The target is a bacterial type II toxin-antitoxin system RelE/ParE family toxin.

Target sequence: MTEYSITFARSARKELEALDAKIVNKIFPKIESLSGNSRPHNCIKLQDSRNLWRMRVGNYRVIYTINDSTRLIDIIAVRHRRDAYK

Starting nanobody, numbered sequentially along the chain: QVQLVESGGGLVQPGGSLRLSCAASGFSRVEFMIYPLGWFRQAPGQGLEAVAAIGNGGGRTYYADSVKGRFTISRDNSKNTLYLQMNSLRAEDTAVYYCAAARSLRAILSGNADYWGQGTLVTVSS

The two are predicted to dock like this:
């Protein structure tokens, strides 16, 4: 199997729990699709040494790491773009 | 504490249908959605066999070749419940069926689940 495994950091779990169910239902399928395409067209690599990536889903941003050697994606954060100023 | 409890097993004739349910408790509102889930079965005297698996949120599914086209895995995240619809049942489908949850779909498919149910018996016999 060439698919990536997806895990969720505690911070991402808390942020998802705070979101309305309709929003979670829009975001979750996009997160799951990362298992088959870890670097979709709507993502960028963030400029730091932590190998962080950001995927846009509407007004939300999914921050994640990719480890290609273990085929693991760890979802670090799920935030509204406006919360970047908090 | 997370618990998985299967139900819906029983005696059915060949060609019949059953719908298994797996109720999850101890998960928060979102936690159930982030766990890939699966169904396993074990016939008397046999090893554990992966039957079907479903990914986070329900987008990806896998089926054993022996059940493709006859069984359908699904999940209802609003009810914290996993299902297995079993159609066109055959005698070789007789087994104890277990639901399982793991942190990845790969872990489910390799039998490395974090949580297991106690099982429900399905008997297919005339």
């Amino acid at each position: 199997m060439t698919e990536y495994s997806i895990t969720f950091a505690r911070s991402a779990r808390k942020e998802l729990e705070a979101l309305d169910a309709k929003i979670v239902n829009k975001i979750f399928p996009k997160i799951e699709s990362l298992s088959g395409n870890s670097r979709p067209h709507n993502c960028i690599k963030l400029q730091d040494s932590r190998n962080l990536w950001r995927m846009r889903v509407g007004n939300y941003r999914v921050i994640y790491t990719i480890n290609d050697s273990t085929r693991l994606i760890d979802i670090i954060a799920v935030r509204h773009r406006r919360d970047a100023y908090k | 504490q997370v618990q998985l409890v299967e139900s819906g097993g029983g005696l059915v004739q060949p060609g019949g249908s059953l719908r298994l349910s797996c109720a999850a408790s101890g998960f928060s509102r979102v936690e159930f959605m982030i766990y890939p889930l699966g169904w396993f079965r074990q016939a008397p005297g046999q090893g554990l066999e992966a039957v079907a698996a479903i990914g986070n949120g329900g987008g990806r599914t896998y089926y054993a070749d022996s059940v493709k086209g006859r069984f359908t895995i699904s999940r209802d995240n609003s009810k914290n419940t996993l299902y297995l619809q079993m159609n066109s049942l055959r005698a070789e489908d007789t087994a104890v069926y277990y639901c399982a949850a793991a942190r990845s779909l790969r872990a489910i498919l390799s039998g490395n689940a974090d949580y297991w149910g106690q099982g429900t018996l399905v008997t297919v016999s005339s």

Every structure and binding outcome described here is predicted by computation rather than measured.

The first design puts aspartate in place of the nanobody's Gly59 and serine in place of Arg103, and is predicted to diminish binding. In the starting template, the Gly59 backbone in CDR2 hydrogen-bonds to target Glu32, while Arg103 in CDR3 lies near target Arg13. Relief of that repulsion may be outweighed by a new one between acids, but the variant cannot be placed reliably.

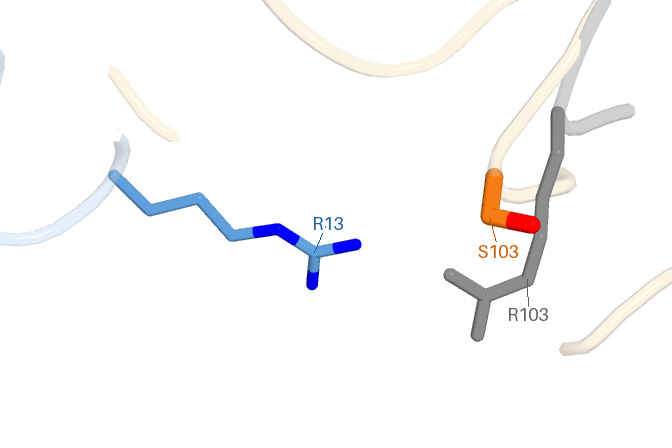
Serine in place of Arg103 near target Arg13, with the old side chain gray, the new one orange and the target blue. Only one of the repeated predictions is pictured each time, with dashes for its possible hydrogen bonds; the text follows the consensus of the predictions, so the two can differ.

With tryptophan in place of Asn56, glutamate in place of Arg103 and leucine in place of Ala113, predicted affinity falls. Asn56 in CDR2 rests against target Phe28, whereas Ala113 in CDR3 makes no lasting contact. Tryptophan might crowd the site, though there is no dependable model of the complex to confirm it.

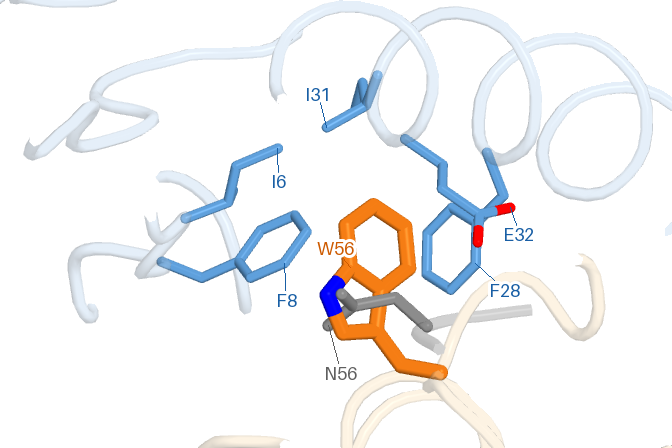
Tryptophan in place of Asn56, beside target Phe8, Phe28 and Glu32.

Threonine in place of Ser104 and asparagine in place of Leu105 give a predicted gain. The original CDR3 residues only graze the target. Thr104 now packs against target Ser5, plausibly helped by its extra methyl group, and Asn105 hydrogen-bonds to target Glu3, which a leucine side chain cannot do. This design becomes the template.

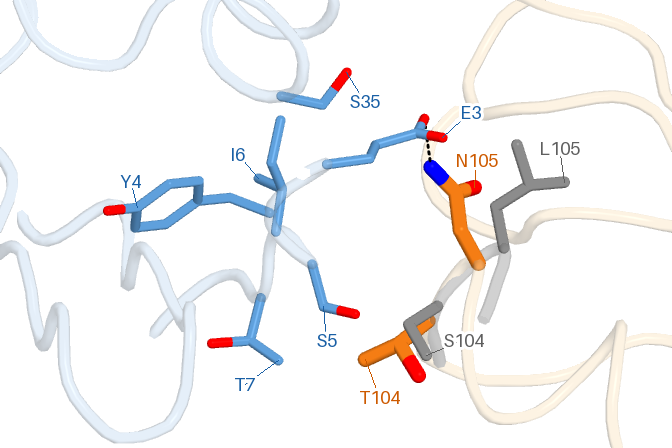
Threonine in place of Ser104 and asparagine in place of Leu105, near target Glu3, Tyr4 and Ser5.

Lysine in place of Asn56, paired with aspartate in place of Arg106, brings a predicted loss. In the template, Arg106 in CDR3 hydrogen-bonds to the backbone of target Thr70 and Arg71. Aspartate cannot donate such bonds, and lysine would bring a charge up against target Phe28. Either could matter, as the variant's placement is uncertain.

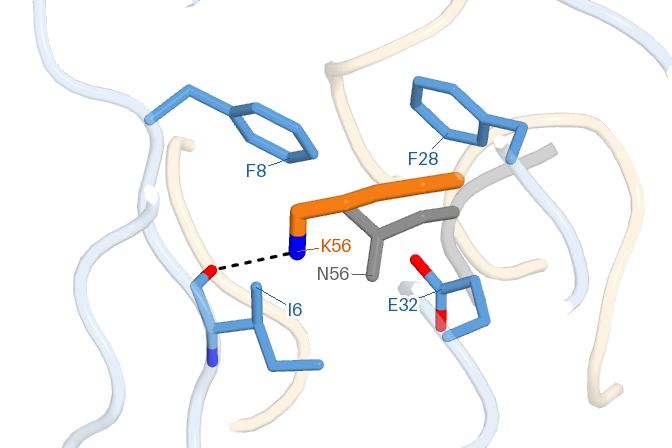
Lysine in place of Asn56, beside target Phe28 and Glu32.

The next design has lysine in place of Val30, phenylalanine in place of Ile34 and serine in place of Arg60, and its predicted affinity falls. In CDR1, Phe34 extends its packing to target Leu16 and Glu17, while Lys30 leaves Leu16 and bonds to the Glu17 backbone. However, binder Ser28 loses its hydrogen bond to Glu17, and position 60 its bond to target Glu32. The added packing apparently fails to compensate.

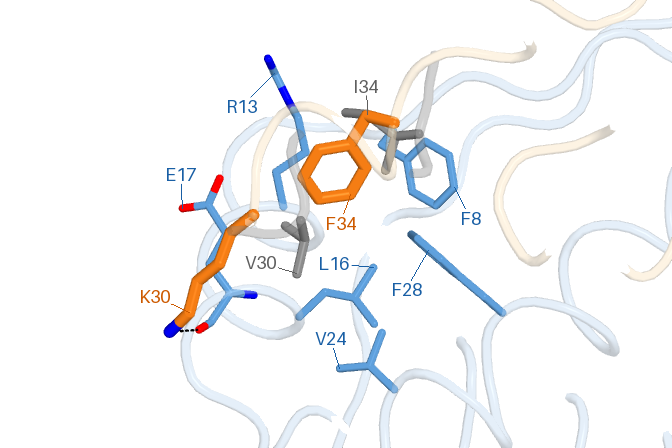
Phenylalanine in place of Ile34 and lysine in place of Val30, near target Leu16, Glu17 and Phe28.

Glycine in place of Arg29 and lysine in place of Arg106 are predicted to diminish binding sharply. Both arginines hydrogen-bond to the target's backbone, Arg29 from CDR1 at Leu19, and Arg106 at Thr70 and Arg71. Glycine has no side chain and lysine lacks arginine's broad donor group, so both anchors may weaken. No convincing bound structure emerges.

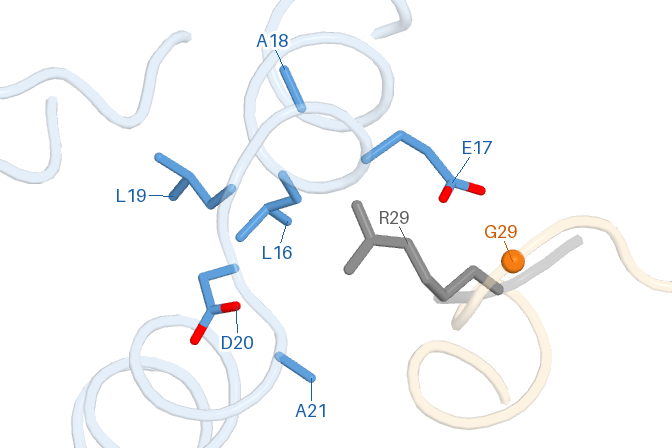
Glycine in place of Arg29, laid onto the template's pose near target Leu19 and Ala21.

A predicted loss follows from lysine in place of Ser28 and serine in place of Thr104. The template uses Ser28 to hydrogen-bond to target Glu17 and Thr104 to touch target Ser5. Lysine might seem suited to a glutamate, but the complex is too uncertain to show any pairing, and the second swap removes a possibly useful methyl group.

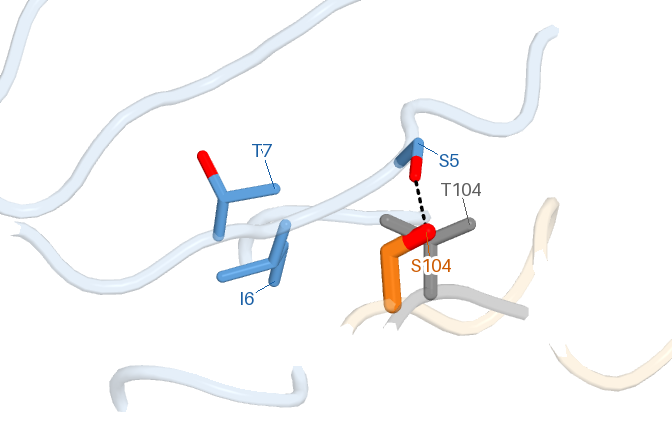
Serine in place of Thr104, beside target Ser5, Ile6 and Thr7.

Predicted affinity falls with glutamine in place of Met33, leucine in place of Asn105 and glycine in place of Ala107. Met33 in CDR1 lies on target Val24 and Phe28, a hydrophobic patch that probably suits an amide poorly. Leucine cannot reproduce the Asn105 bond to target Glu3, and Ala107 has no stable contact to lose. These readings rest on the template, since the variant has no trustworthy pose.

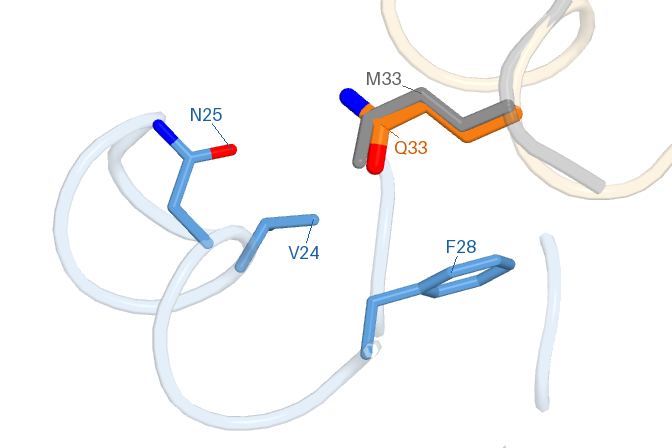
Glutamine in place of Met33, near target Val24, Asn25 and Phe28.

Tryptophan in place of Val30 and arginine in place of Thr104 produce a large predicted loss. Val30 fits against target Leu16 and Glu17, and Thr104 against target Ser5. Both replacements are much bigger and may not fit, although the model cannot settle where this nanobody sits.

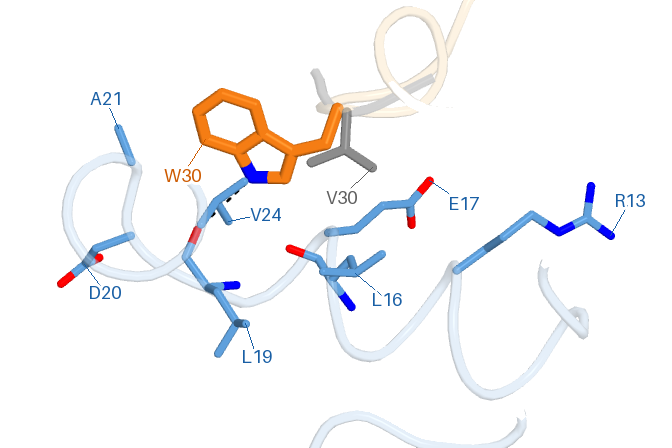
Tryptophan in place of Val30, beside target Leu16 and Glu17.

Leucine in place of Met33, methionine in place of Asn56 and serine in place of Arg60 leave predicted affinity essentially unchanged. Leu33 keeps target Phe28 but releases Val24. Met56 spreads across target Ile6, Phe8, Phe28 and Glu32, and Ser60 adds a side-chain hydrogen bond to Glu32. The wider contact yields no net advantage, and the template stays.

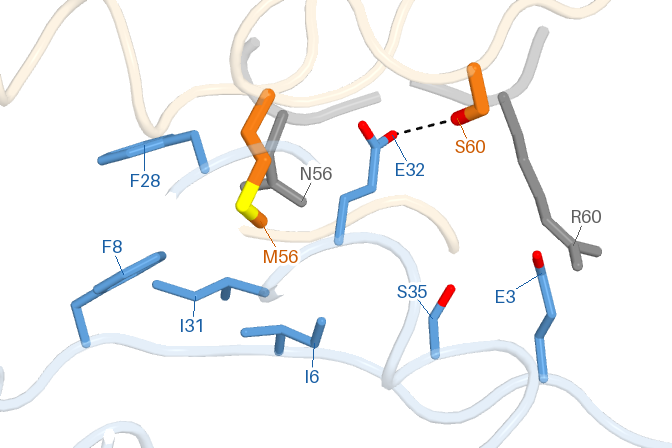
Methionine in place of Asn56 and serine in place of Arg60, near target Ile6, Phe8, Phe28 and Glu32.

A design with aspartate in place of Glu31, serine in place of Arg60 and glutamate in place of Arg103 is predicted to diminish binding. Glu103 forms a salt bridge with target Arg13, but Asp31 in CDR1 sits near the like-charged target Glu17. Binder Thr104 and Asn105 also lose their hold on target Ser5 and Glu3, so the new bridge seems insufficient to cover the costs.

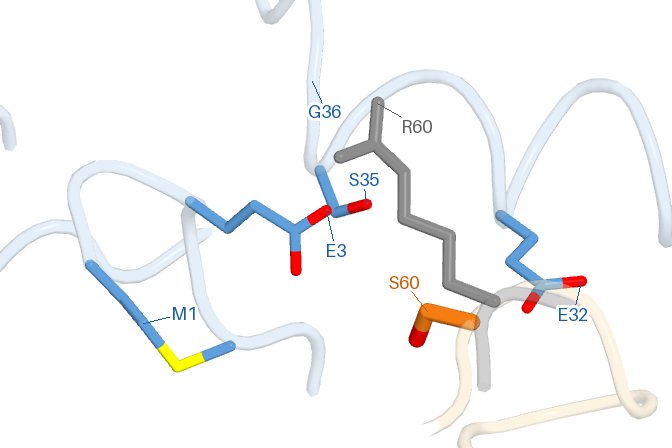
Serine in place of Arg60, near target Glu3, Glu32 and Ser35.

With leucine in place of Met33, serine in place of Gly55 and glycine in place of Asn56, predicted affinity rises greatly. Position 55, previously without a stable contact, now hydrogen-bonds to target Glu32. Position 56 trades packing against target Phe28 for a backbone bond to the same glutamate, while Leu33 still covers Phe28. Glycine may let CDR2 turn its donors toward the carboxylate. All three swaps enter the template.

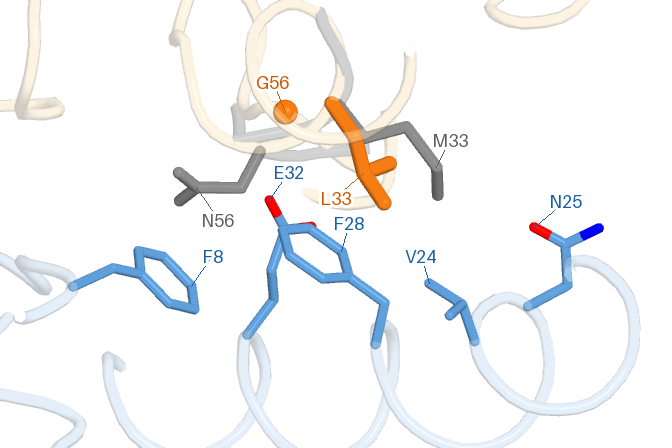
Leucine in place of Met33 and glycine in place of Asn56, near target Val24, Phe28 and Glu32.

Threonine in place of Glu31, phenylalanine in place of Gly57 and serine in place of Arg60 cause a large predicted loss. Thr31 remains peripheral, and Phe57 in CDR2 lies against target Asn25, Phe28 and Pro29. Yet positions 56 and 57 lose their backbone bonds to target Glu32, and Ser60 cannot keep the salt bridge that Arg60 makes with target Glu3 in this template. These losses probably outweigh new CDR1 bonds to target Glu17.

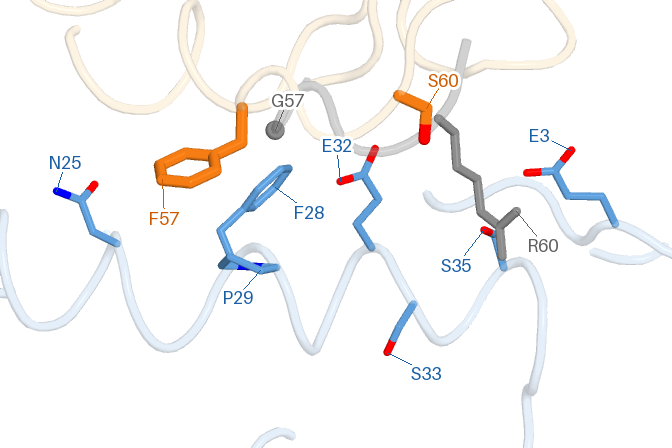
Phenylalanine in place of Gly57 and serine in place of Arg60, near target Glu3, Phe28, Pro29 and Glu32.

Methionine in place of Leu33, together with serine in place of Arg60, is predicted to diminish binding. Methionine regains target Val24, but serine gives up the salt bridge to target Glu3 and a hydrogen bond to target Ser35. Binder Arg29 also slips off target Ala21. The missing charge pair is a plausible cause, though the swaps cannot be separated.

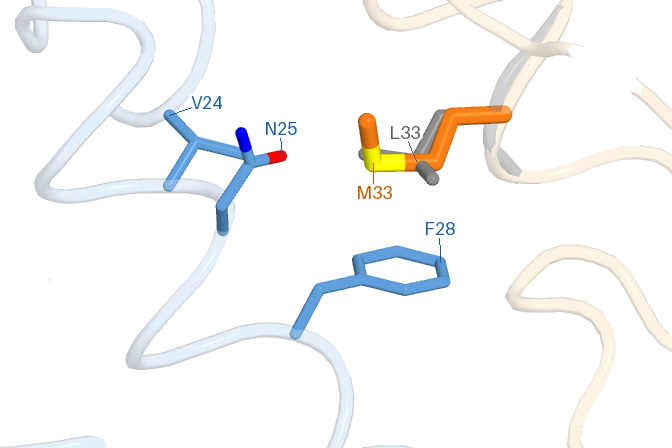
Methionine in place of Leu33, beside target Val24 and Phe28.

Predicted affinity falls steeply with proline in place of Leu33 and lysine in place of Arg106. Proline could distort CDR1 where it meets target Phe28, and lysine may poorly imitate arginine at the backbone of target Thr70 and Arg71. Without a reliable bound model, both explanations remain tentative.

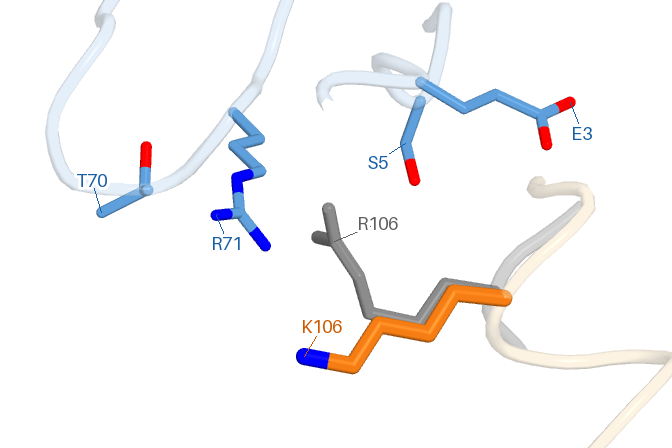
Lysine in place of Arg106, near target Thr70 and Arg71.

Tyrosine in place of Pro36 and phenylalanine in place of Gly57 are predicted to boost binding. The phenyl ring again covers target Asn25, Phe28 and Pro29, but this time position 57 retains its backbone bond to target Glu32, and binder Arg60 is still present. The earlier loss with Phe57 therefore seems to depend on the accompanying swaps. Neither residue at position 36 in CDR1 consistently touches the target, so contacts do not explain any part it plays. Both swaps join the template.

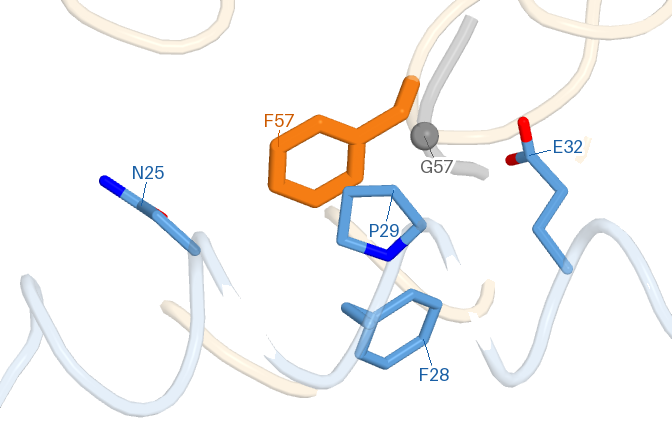
Phenylalanine in place of Gly57, with target Asn25, Phe28, Pro29 and Glu32.

Methionine in place of Leu33 and leucine in place of Asn105 give a large predicted loss. In this template, Asn105 hydrogen-bonds to target Glu3, Ser5 and the Tyr4 backbone, whereas leucine merely leans on Glu3. Although methionine again reaches target Val24, that probably cannot offset the loss of the polar network.

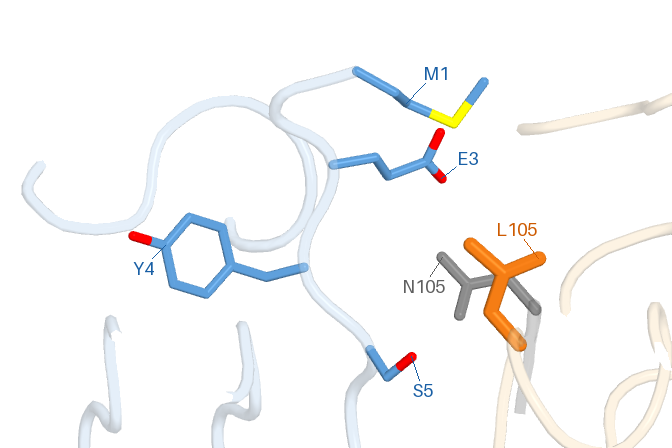
Leucine in place of Asn105, beside target Glu3, Tyr4 and Ser5.

With asparagine in place of Ser55 and valine in place of Arg103, predicted affinity holds about level. Asn55 stays against target Glu32 but loses the hydrogen bond, while Val103 removes the positive charge near target Arg13 and makes only glancing contact. A cost and a benefit may cancel, and neither swap is kept.

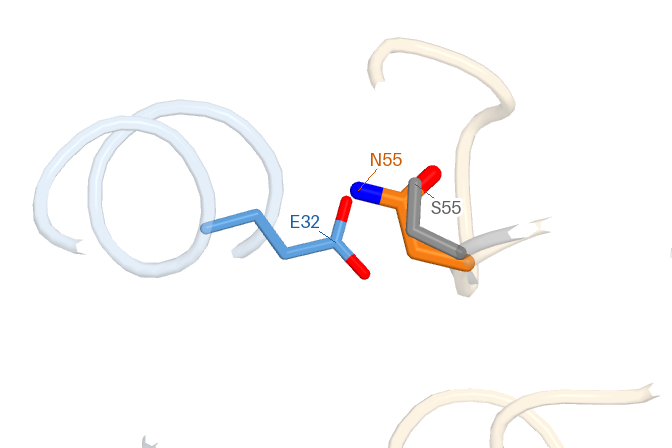
Asparagine in place of Ser55, beside target Glu32.

Asparagine in place of Gly56 and glutamate in place of Arg60 are predicted to diminish binding severely. Position 56 loses its backbone bond to target Glu32. Glu60 hydrogen-bonds to target Ser35 but replaces a salt bridge with likely repulsion from target Glu3 and Glu32. The disturbance appears to reach CDR3, where Thr104 leaves target Ser5 and Asn105 loses its bond to target Tyr4.

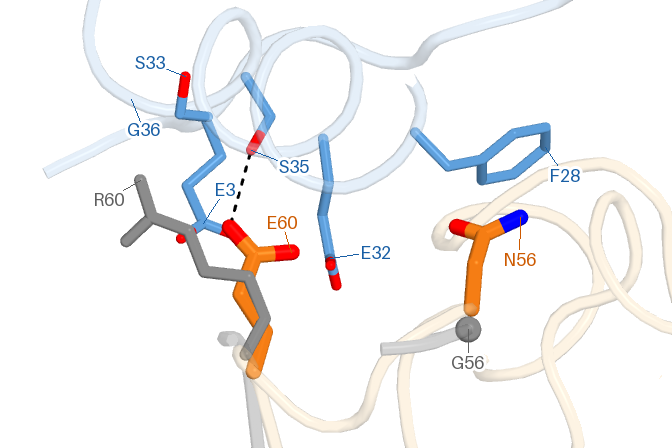
Glutamate in place of Arg60 and asparagine in place of Gly56, near target Glu3, Phe28, Glu32 and Ser35.

The best design overall carries Leu33, Tyr36, Ser55, Gly56, Phe57, Thr104 and Asn105, and shows a large predicted gain over the start, with a confidently modelled interface.

Its sequence: QVQLVESGGGLVQPGGSLRLSCAASGFSRVEFLIYYLGWFRQAPGQGLEAVAAISGFGGRTYYADSVKGRFTISRDNSKNTLYLQMNSLRAEDTAVYYCAAARTNRAILSGNADYWGQGTLVTVSS

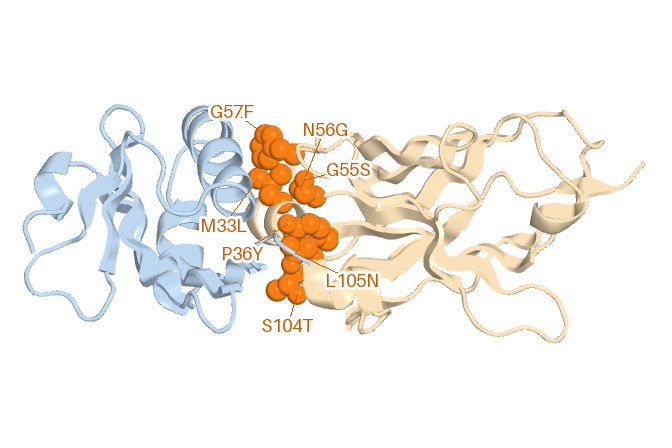
The final complex, with the target pale blue, the nanobody pale orange and the side chains that differ from the start as orange spheres.

The predictions favor a binder that offers hydrogen-bond donors to the target's glutamates and nonpolar side chains to the patch around its Phe28. Target Glu32 is served by binder Ser55 and the CDR2 backbone, with glycine at 56 and 59. Target Glu3 suits a positive Arg60 and a polar Asn105, supported by binder Tyr62, while a compact Thr104 meets target Ser5. Binder Leu33, Ile34 and Phe57 surround target Phe28, and the small Ser28 and Val30 meet target Glu17. Arginines at binder positions 29 and 106 hold the target's backbone.

Because the swaps come in groups, the warnings apply to combinations more firmly than to single residues. The predictions disfavor designs with acids at binder positions 31, 59 or 60, large side chains at 30 or 104, leucine at 105, or a replacement for Arg106. Removing the like charge at Arg103 never yields a net predicted gain, and extra packing appears to help only when the existing polar contacts survive.